# A minibinder interface on an NlpC/P60 domain

The surface that the binder covers is built mostly from loops, with short stretches of strand and helix, and mixes tyrosine rings with acidic and small polar side chains. It belongs to an NlpC/P60 domain-containing protein from Limosilactobacillus fermentum. The binder is a 73-residue protein of three helices.

Target sequence: MATYSAAQAVARAESVIGTPYVYGGNTTSGFDCSGLVQWAYGLSSTYRTTYQQQALGTHHYDVENAPAGAIVFFGSDSAPYHDGISLGNGTFIQAPDTGQTVKITSMSAYAPSYYVVIN

Starting binder sequence: QQETLTPEQEREMDKRAADHMEKRLERRLAFAEAAGDEERRRRIERLLRRIRRLQAAKDYVPPESLLEEYQNQ

Predicted complex (target, then binder):
């Protein structure tokens, strides 16, 4: 399912801070939100989209407690529109949107709806 | 503390998601317009119409096909 551990995924995501947001991107040439998550964890092609990635684990709603490496989701339980990777300190790393780059964002500035821990 | 969402919490979460998707699409529209990318502009405008119909119907959970198109913009 995933090639890399949570710790490895966090390190991989951090290594690409500054990489441009590119819709459909899942390589170091550019990422969309779920493409960054897929690349960081080395997820198979069946987990390309946020819709597919939300099924990787149980949904937890105490987002302030998201551990480092948790995948944070934005939107409904079944239909999240965006995601990122928790750093475990009330922040997460994301590929945010067109015209921006991979960056760290505070949950106080943009609060996730829930998170998943890959086991 | 919270183990599951109440129906009211789910509805509010879904509404906020639709509102945020609309805002993000409006931002993407501005970028497509600035780039002169007419094909992308039209796709984004179509997506905006679909999101706004969900908001108007108070049926805030987008179908998978809408999400797929949203993520490909």

All structures here are computed, and each effect on binding is judged from a model's assessment of the interface, without measurement. Each step is compared with the baseline, the best design so far, and its mutations are carried forward only where stated. Residues belong to the binder unless assigned to the target.

## Helices 1 and 3 against the target

The first step puts phenylalanine in place of Met13, leucine in place of Arg24 and lysine in place of Gln71. Predicted binding is weaker. In the baseline, Met13 rests on target Ser76 and Ser113, and Gln71 hydrogen-bonds to target Thr50. Arg24, in helix 1, hydrogen-bonds to target His82 and to the backbone of target Pro96, which a leucine side chain cannot do. The variant cannot be placed reliably, however, and any of the mutations could be responsible.

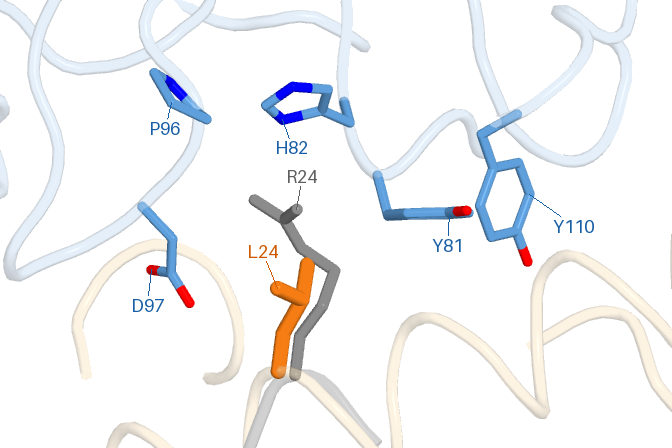
Leucine (orange) in place of Arg24 (gray), with target Tyr81, His82, Pro96 and Asp97 in blue. Here and below, any dashes link polar atoms that lie close in one sampled model; the text follows the consensus of the predictions, so the two can differ.

With asparagine in place of Thr4 and phenylalanine in place of Leu67, predicted affinity is lower. Thr4 only grazes target Tyr61, whereas Leu67, in helix 3, lies against target Ala79 and Tyr81. A rigid ring may fit there less well, though the new geometry is uncertain and neither mutation is isolated.

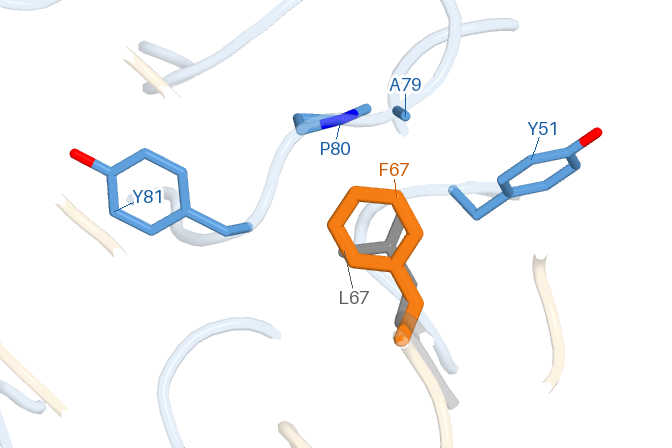
Phenylalanine in place of Leu67, near target Tyr51, Ala79, Pro80 and Tyr81.

The design with isoleucine in place of Tyr70 is expected to be a weaker binder. Tyr70 extends from helix 3 to meet target Tyr81. No dependable arrangement emerges for the variant, but a shorter, branched side chain lacking both ring and hydroxyl plausibly makes a poorer partner.

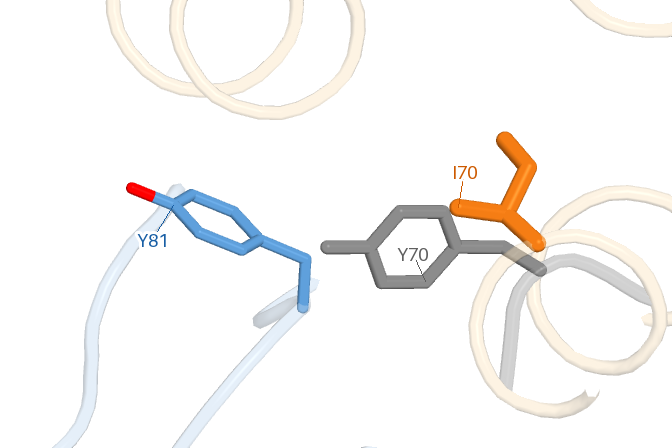
Isoleucine in place of Tyr70, beside target Tyr81.

Next come tryptophan in place of Glu3, lysine in place of Arg27 and tryptophan in place of Glu64, and predicted binding is weaker. Glu3 originally skims target Tyr61, and Glu64 leans on target Tyr51. Arg27 forms a salt bridge with target Asp97 and hydrogen-bonds to the backbone of target Thr98. Lysine may struggle to do both, or the tryptophans may be too bulky; the modelled complex is too uncertain to decide.

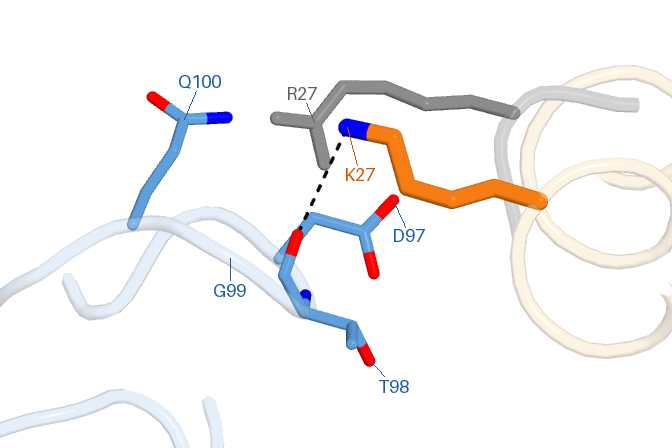
Lysine in place of Arg27, with the target loop from Asp97 to Gln100.

## Target Tyr81 and the loop before it

With glutamine in place of His20, predicted binding is much stronger, and this design becomes the baseline. His20, in helix 1, both touches target Tyr81 and hydrogen-bonds to it. Glutamine keeps the packing without the bond, while Arg28 settles against target Asp97. A flexible amide may let the helix seat better, although the contacts hardly explain so large a gain.

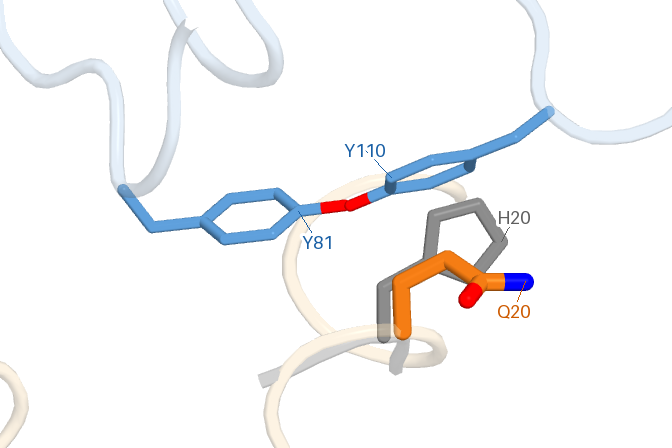
Glutamine in place of His20, with target Tyr81 and Tyr110.

The following step combines asparagine in place of Asp14, serine in place of Arg40 and aspartate in place of Gln73. Predicted affinity is much lower. Asp14 and Gln73 only brush target Ser76 and Thr98, respectively, and Arg40, in helix 2, has no lasting target partner. These contacts leave the loss unexplained, and the variant's placement is unresolved.

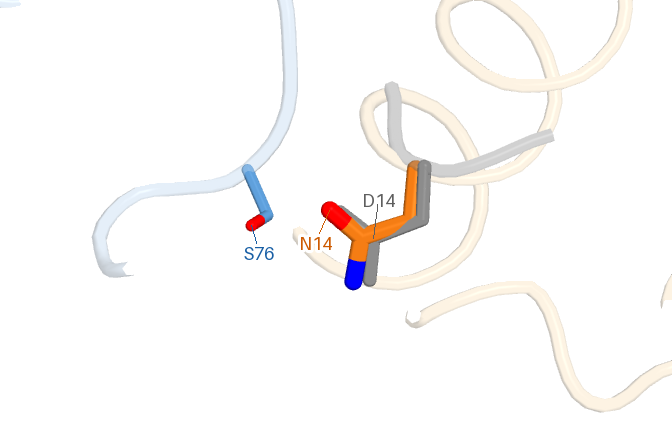
Asparagine in place of Asp14, near target Ser76.

Phenylalanine in place of Tyr70 makes predicted binding much weaker. The ring still meets target Tyr81, but Arg24 loses its packing on that residue, and Phe31 parts from target Gly99. Since only a hydroxyl is removed, that group may help position the binder, despite making no evident hydrogen bond to the target.

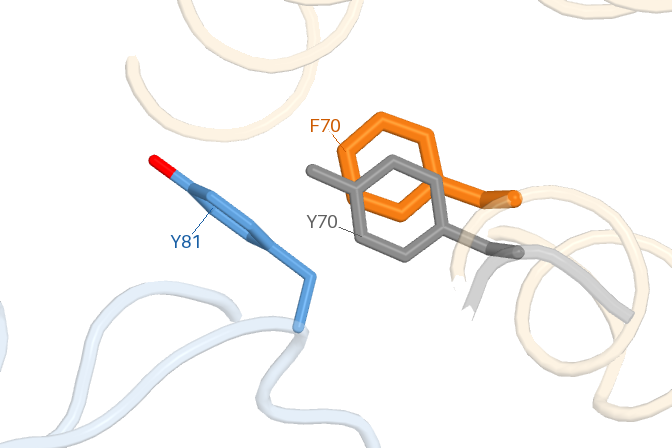
Phenylalanine in place of Tyr70, beside target Tyr81.

With lysine in place of Glu10, leucine in place of Glu64 and glutamine in place of Asn72, predicted affinity is higher, and all three enter the baseline. Glu10 holds a negative charge close to target Asp77, and lysine turns this likely repulsion into a salt bridge. In helix 3, Leu64 keeps the contact with target Tyr51 using a nonpolar side chain, while the longer Gln72 rests on target Tyr23, which asparagine scarcely reaches. Each could contribute, but their shares are unknown.

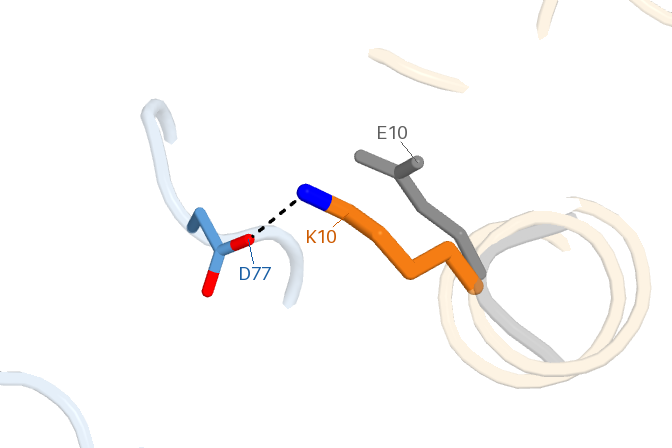
Lysine in place of Glu10, with target Asp77.

On this baseline, phenylalanine in place of Tyr70 is tried again, and predicted binding is weaker. Contact with target Tyr81 persists, and Arg24 even gains a hydrogen bond to target Tyr110. The contacts do not explain the decline, but tyrosine is preferred in both backgrounds.

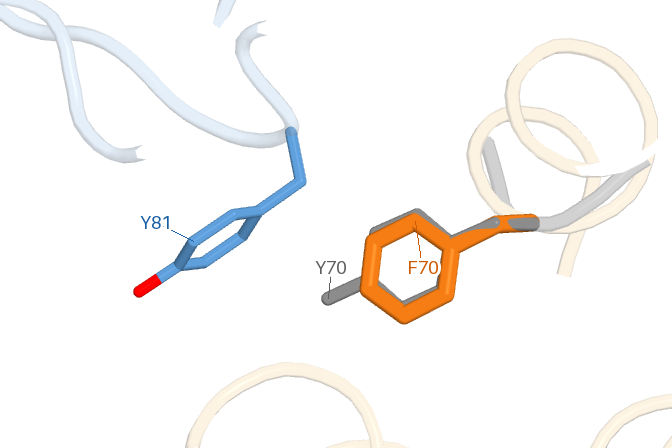
Target Tyr81 with phenylalanine in place of the binder's Tyr70.

## The centre of the site and its flanks

Asparagine in place of Arg24 is expected to give a weaker binder. Arginine lies along target Tyr81, His82 and Asp97 and supplies hydrogen bonds, whereas asparagine only skirts target Tyr81 and Tyr110, probably because it is too short. Gln20 gains contact with target Tyr110, but Arg27 lets go of target Thr98 and Gln100.

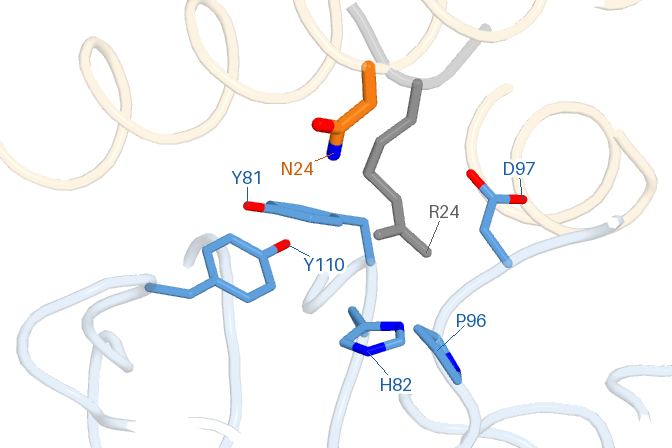
Asparagine in place of Arg24, among target Tyr81, His82, Pro96, Asp97 and Tyr110.

With aspartate in place of both Gln71 and Gln72, predicted affinity is far lower. Position 71 loses its hydrogen bond to target Thr50, while Asp72 stays against target Tyr23 and adds a hydrogen bond to it. Shorter reach, or the cost of bringing adjacent carboxylates into the interface, may outweigh that new bond.

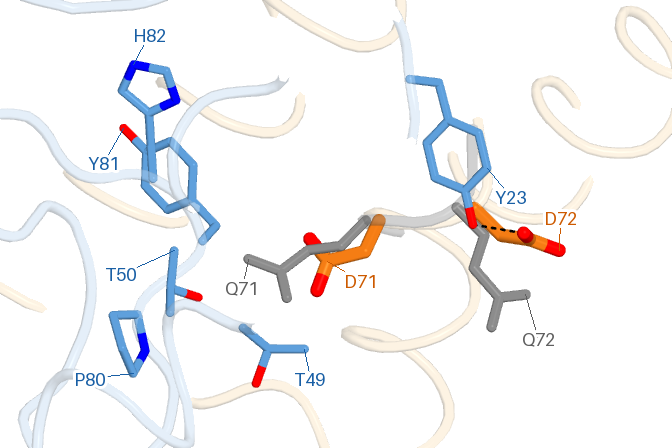
Aspartates in place of Gln71 and Gln72, near target Tyr23, Thr50 and Tyr81.

Glycine in place of Leu5 leaves predicted binding much weaker. Leucine packs the N-terminal loop against target Tyr61, and glycine has no side chain to take over. The salt bridge from Lys10 to target Asp77 also disappears, suggesting that this hydrophobic contact steadies the start of helix 1.

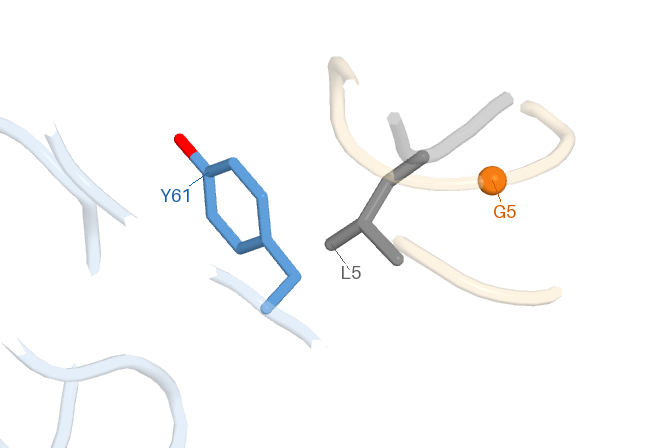
Glycine in place of Leu5, beside target Tyr61.

## Along helix 1

Asparagine in place of Met13, together with lysine in place of Arg28, gives much lower predicted affinity. Asn13 largely gives up methionine's contact with target Ser113. Lys28 retains the salt bridge to target Asp97 but not arginine's packing, and Arg27 separates from target Gln100. Lost packing at either mutated site could account for the result.

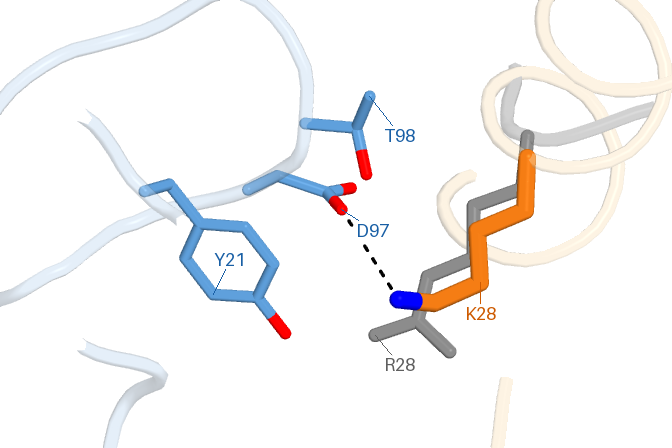
Lysine in place of Arg28, with target Tyr21, Asp97 and Thr98.

A design with arginine in place of Lys10, serine in place of Met21 and leucine in place of Gln72 is expected to be a much weaker binder. The original residues engage target Asp77, Tyr81 and Tyr23, respectively. Arginine conserves the charge, but serine removes nonpolar bulk and leucine removes an amide. Without a trustworthy model of the complex, the cause stays open.

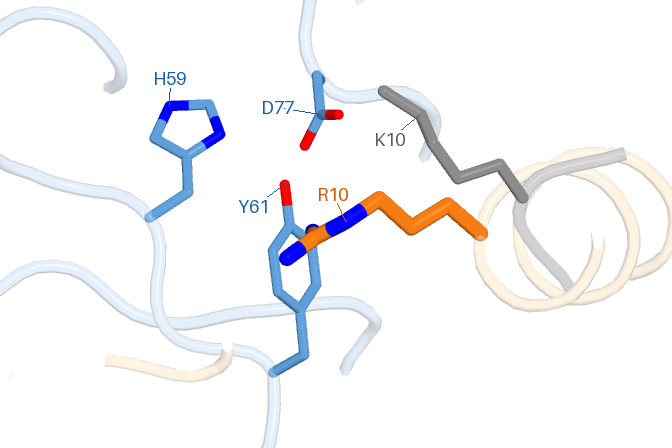
Arginine in place of Lys10, overlaid on the baseline's pose, with target His59, Tyr61 and Asp77.

With glutamate in place of Met13 and methionine in place of Gln73, predicted binding is far weaker. Position 73 remains peripheral, while Glu13 hardly meets target Ser113. Arg27, Arg28 and Pro62 all lose packing, although Glu68 gains some on target Tyr51. Methionine's flexible, nonpolar chain may suit position 13, but it is never replaced alone.

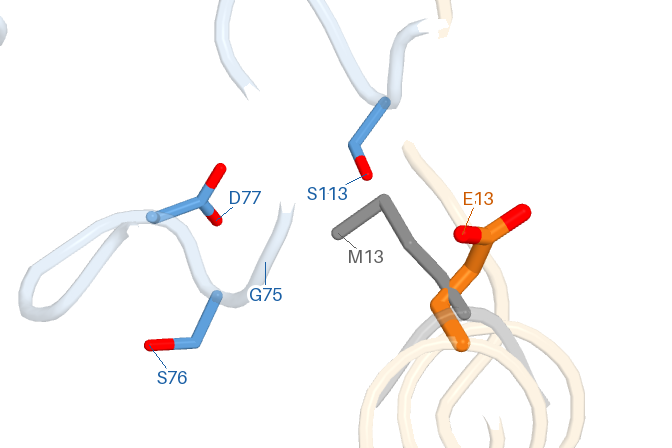
Glutamate in place of Met13, near target Gly75, Ser76, Asp77 and Ser113.

## The N-terminal loop and position 24

Proline in place of Gln2 and lysine in place of Glu3 yield higher predicted affinity, and both join the baseline. Position 2 stays marginal to the interface, but Lys3 now lies against target Asp62, where a positive charge should be more welcome than a negative one. New hydrogen bonds link Gln1 and Lys10 to target Tyr61, and Gln20 reaches target Tyr110.

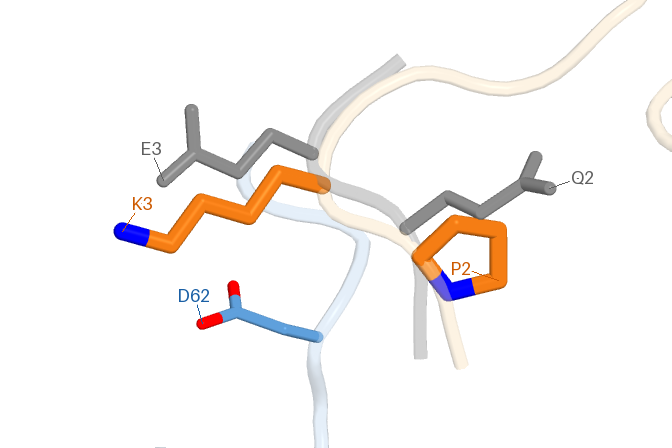
Proline in place of Gln2 and lysine in place of Glu3, with target Asp62.

The next step puts methionine in place of Arg24, and predicted affinity is lower. Methionine still touches target Asp97, but loses arginine's salt bridge there, its hydrogen bonds and its packing on target Tyr81 and His82. Length without a charged, hydrogen-bonding tip appears insufficient.

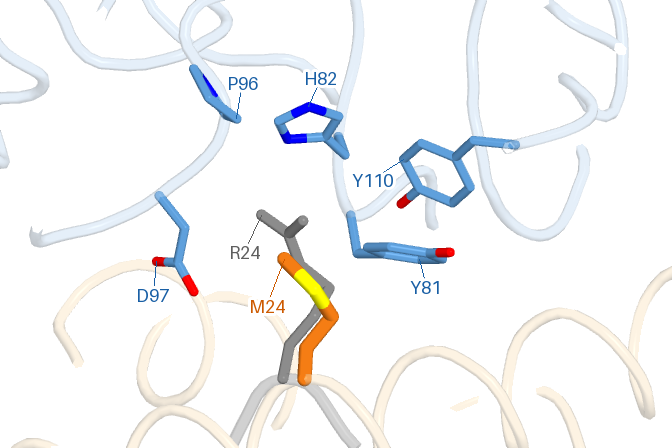
Methionine in place of Arg24, among target Tyr81, His82, Pro96 and Asp97.

With glutamate in place of Lys3, predicted binding is weaker. The contact with target Asp62 is lost, as is the hydrogen bond from Gln1 to the backbone of target Tyr61. Because Pro2 remains, this step isolates a benefit of lysine, plausibly an electrostatic one.

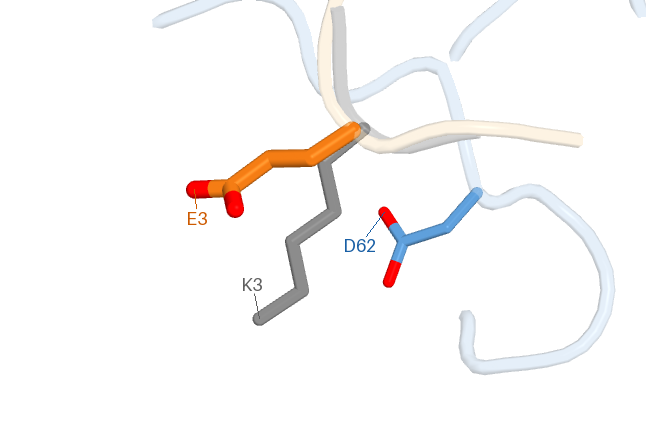
Glutamate in place of Lys3, beside target Asp62.

Combining glutamate in place of Lys3, alanine in place of Asp19 and methionine in place of Arg24 makes predicted binding weaker. Position 3 disengages, and Met24 retains only its packing on target Asp97, consistent with the single mutations. Position 19 has no persistent target contact either way, and its own effect is unknown.

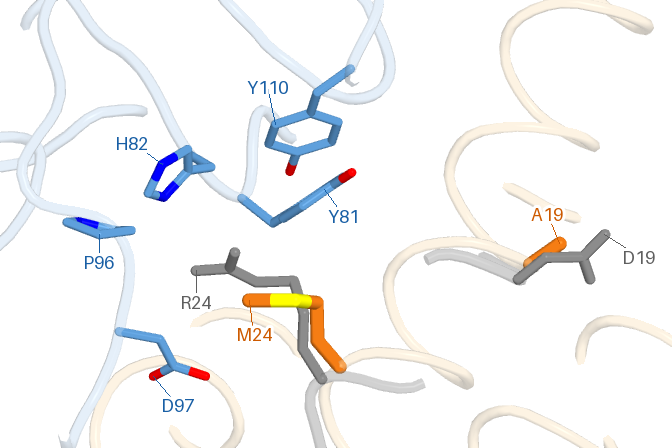
Methionine in place of Arg24 and alanine in place of Asp19, with target Tyr81, His82 and Asp97.

## The whole interface

The best design carries Pro2, Lys3, Lys10, Gln20, Leu64 and Gln72. Its interface is modelled with confidence, and its predicted binding is much stronger than that of the starting design.

Final binder sequence: QPKTLTPEQKREMDKRAADQMEKRLERRLAFAEAAGDEERRRRIERLLRRIRRLQAAKDYVPPLSLLEEYQQQ

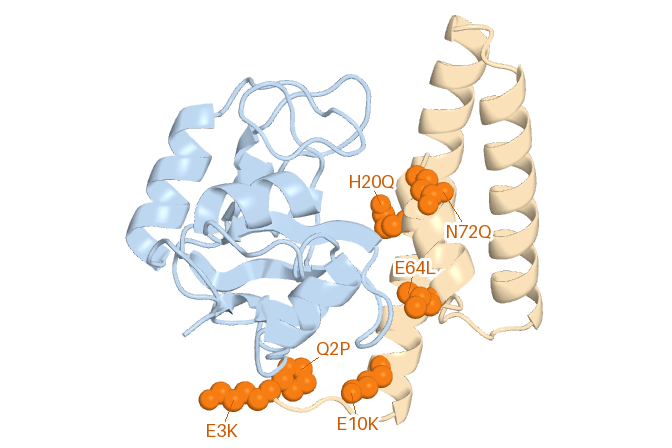
The final complex, with the target pale blue, the binder pale orange and the mutated side chains as orange spheres.

The predictions favor a binder that surrounds target Tyr81 with Ala17, Gln20, Met21, Leu67 and Tyr70, preferring glutamine to histidine at 20 and tyrosine to phenylalanine or isoleucine at 70. They favor positive side chains facing the target's aspartates: lysine at 3 for target Asp62, arginine at 24 for target Asp97 and, on the evidence of combined mutations, Lys10, Arg27 and Arg28. On the flanks, they favor hydrophobic Leu5 against target Tyr61 and, less certainly, methionine at 13 and neutral glutamines at 71 and 72. They disfavor placing carboxylates near the target's acidic loops, removing the side chain at 5, and trading Arg24 for a shorter, uncharged residue.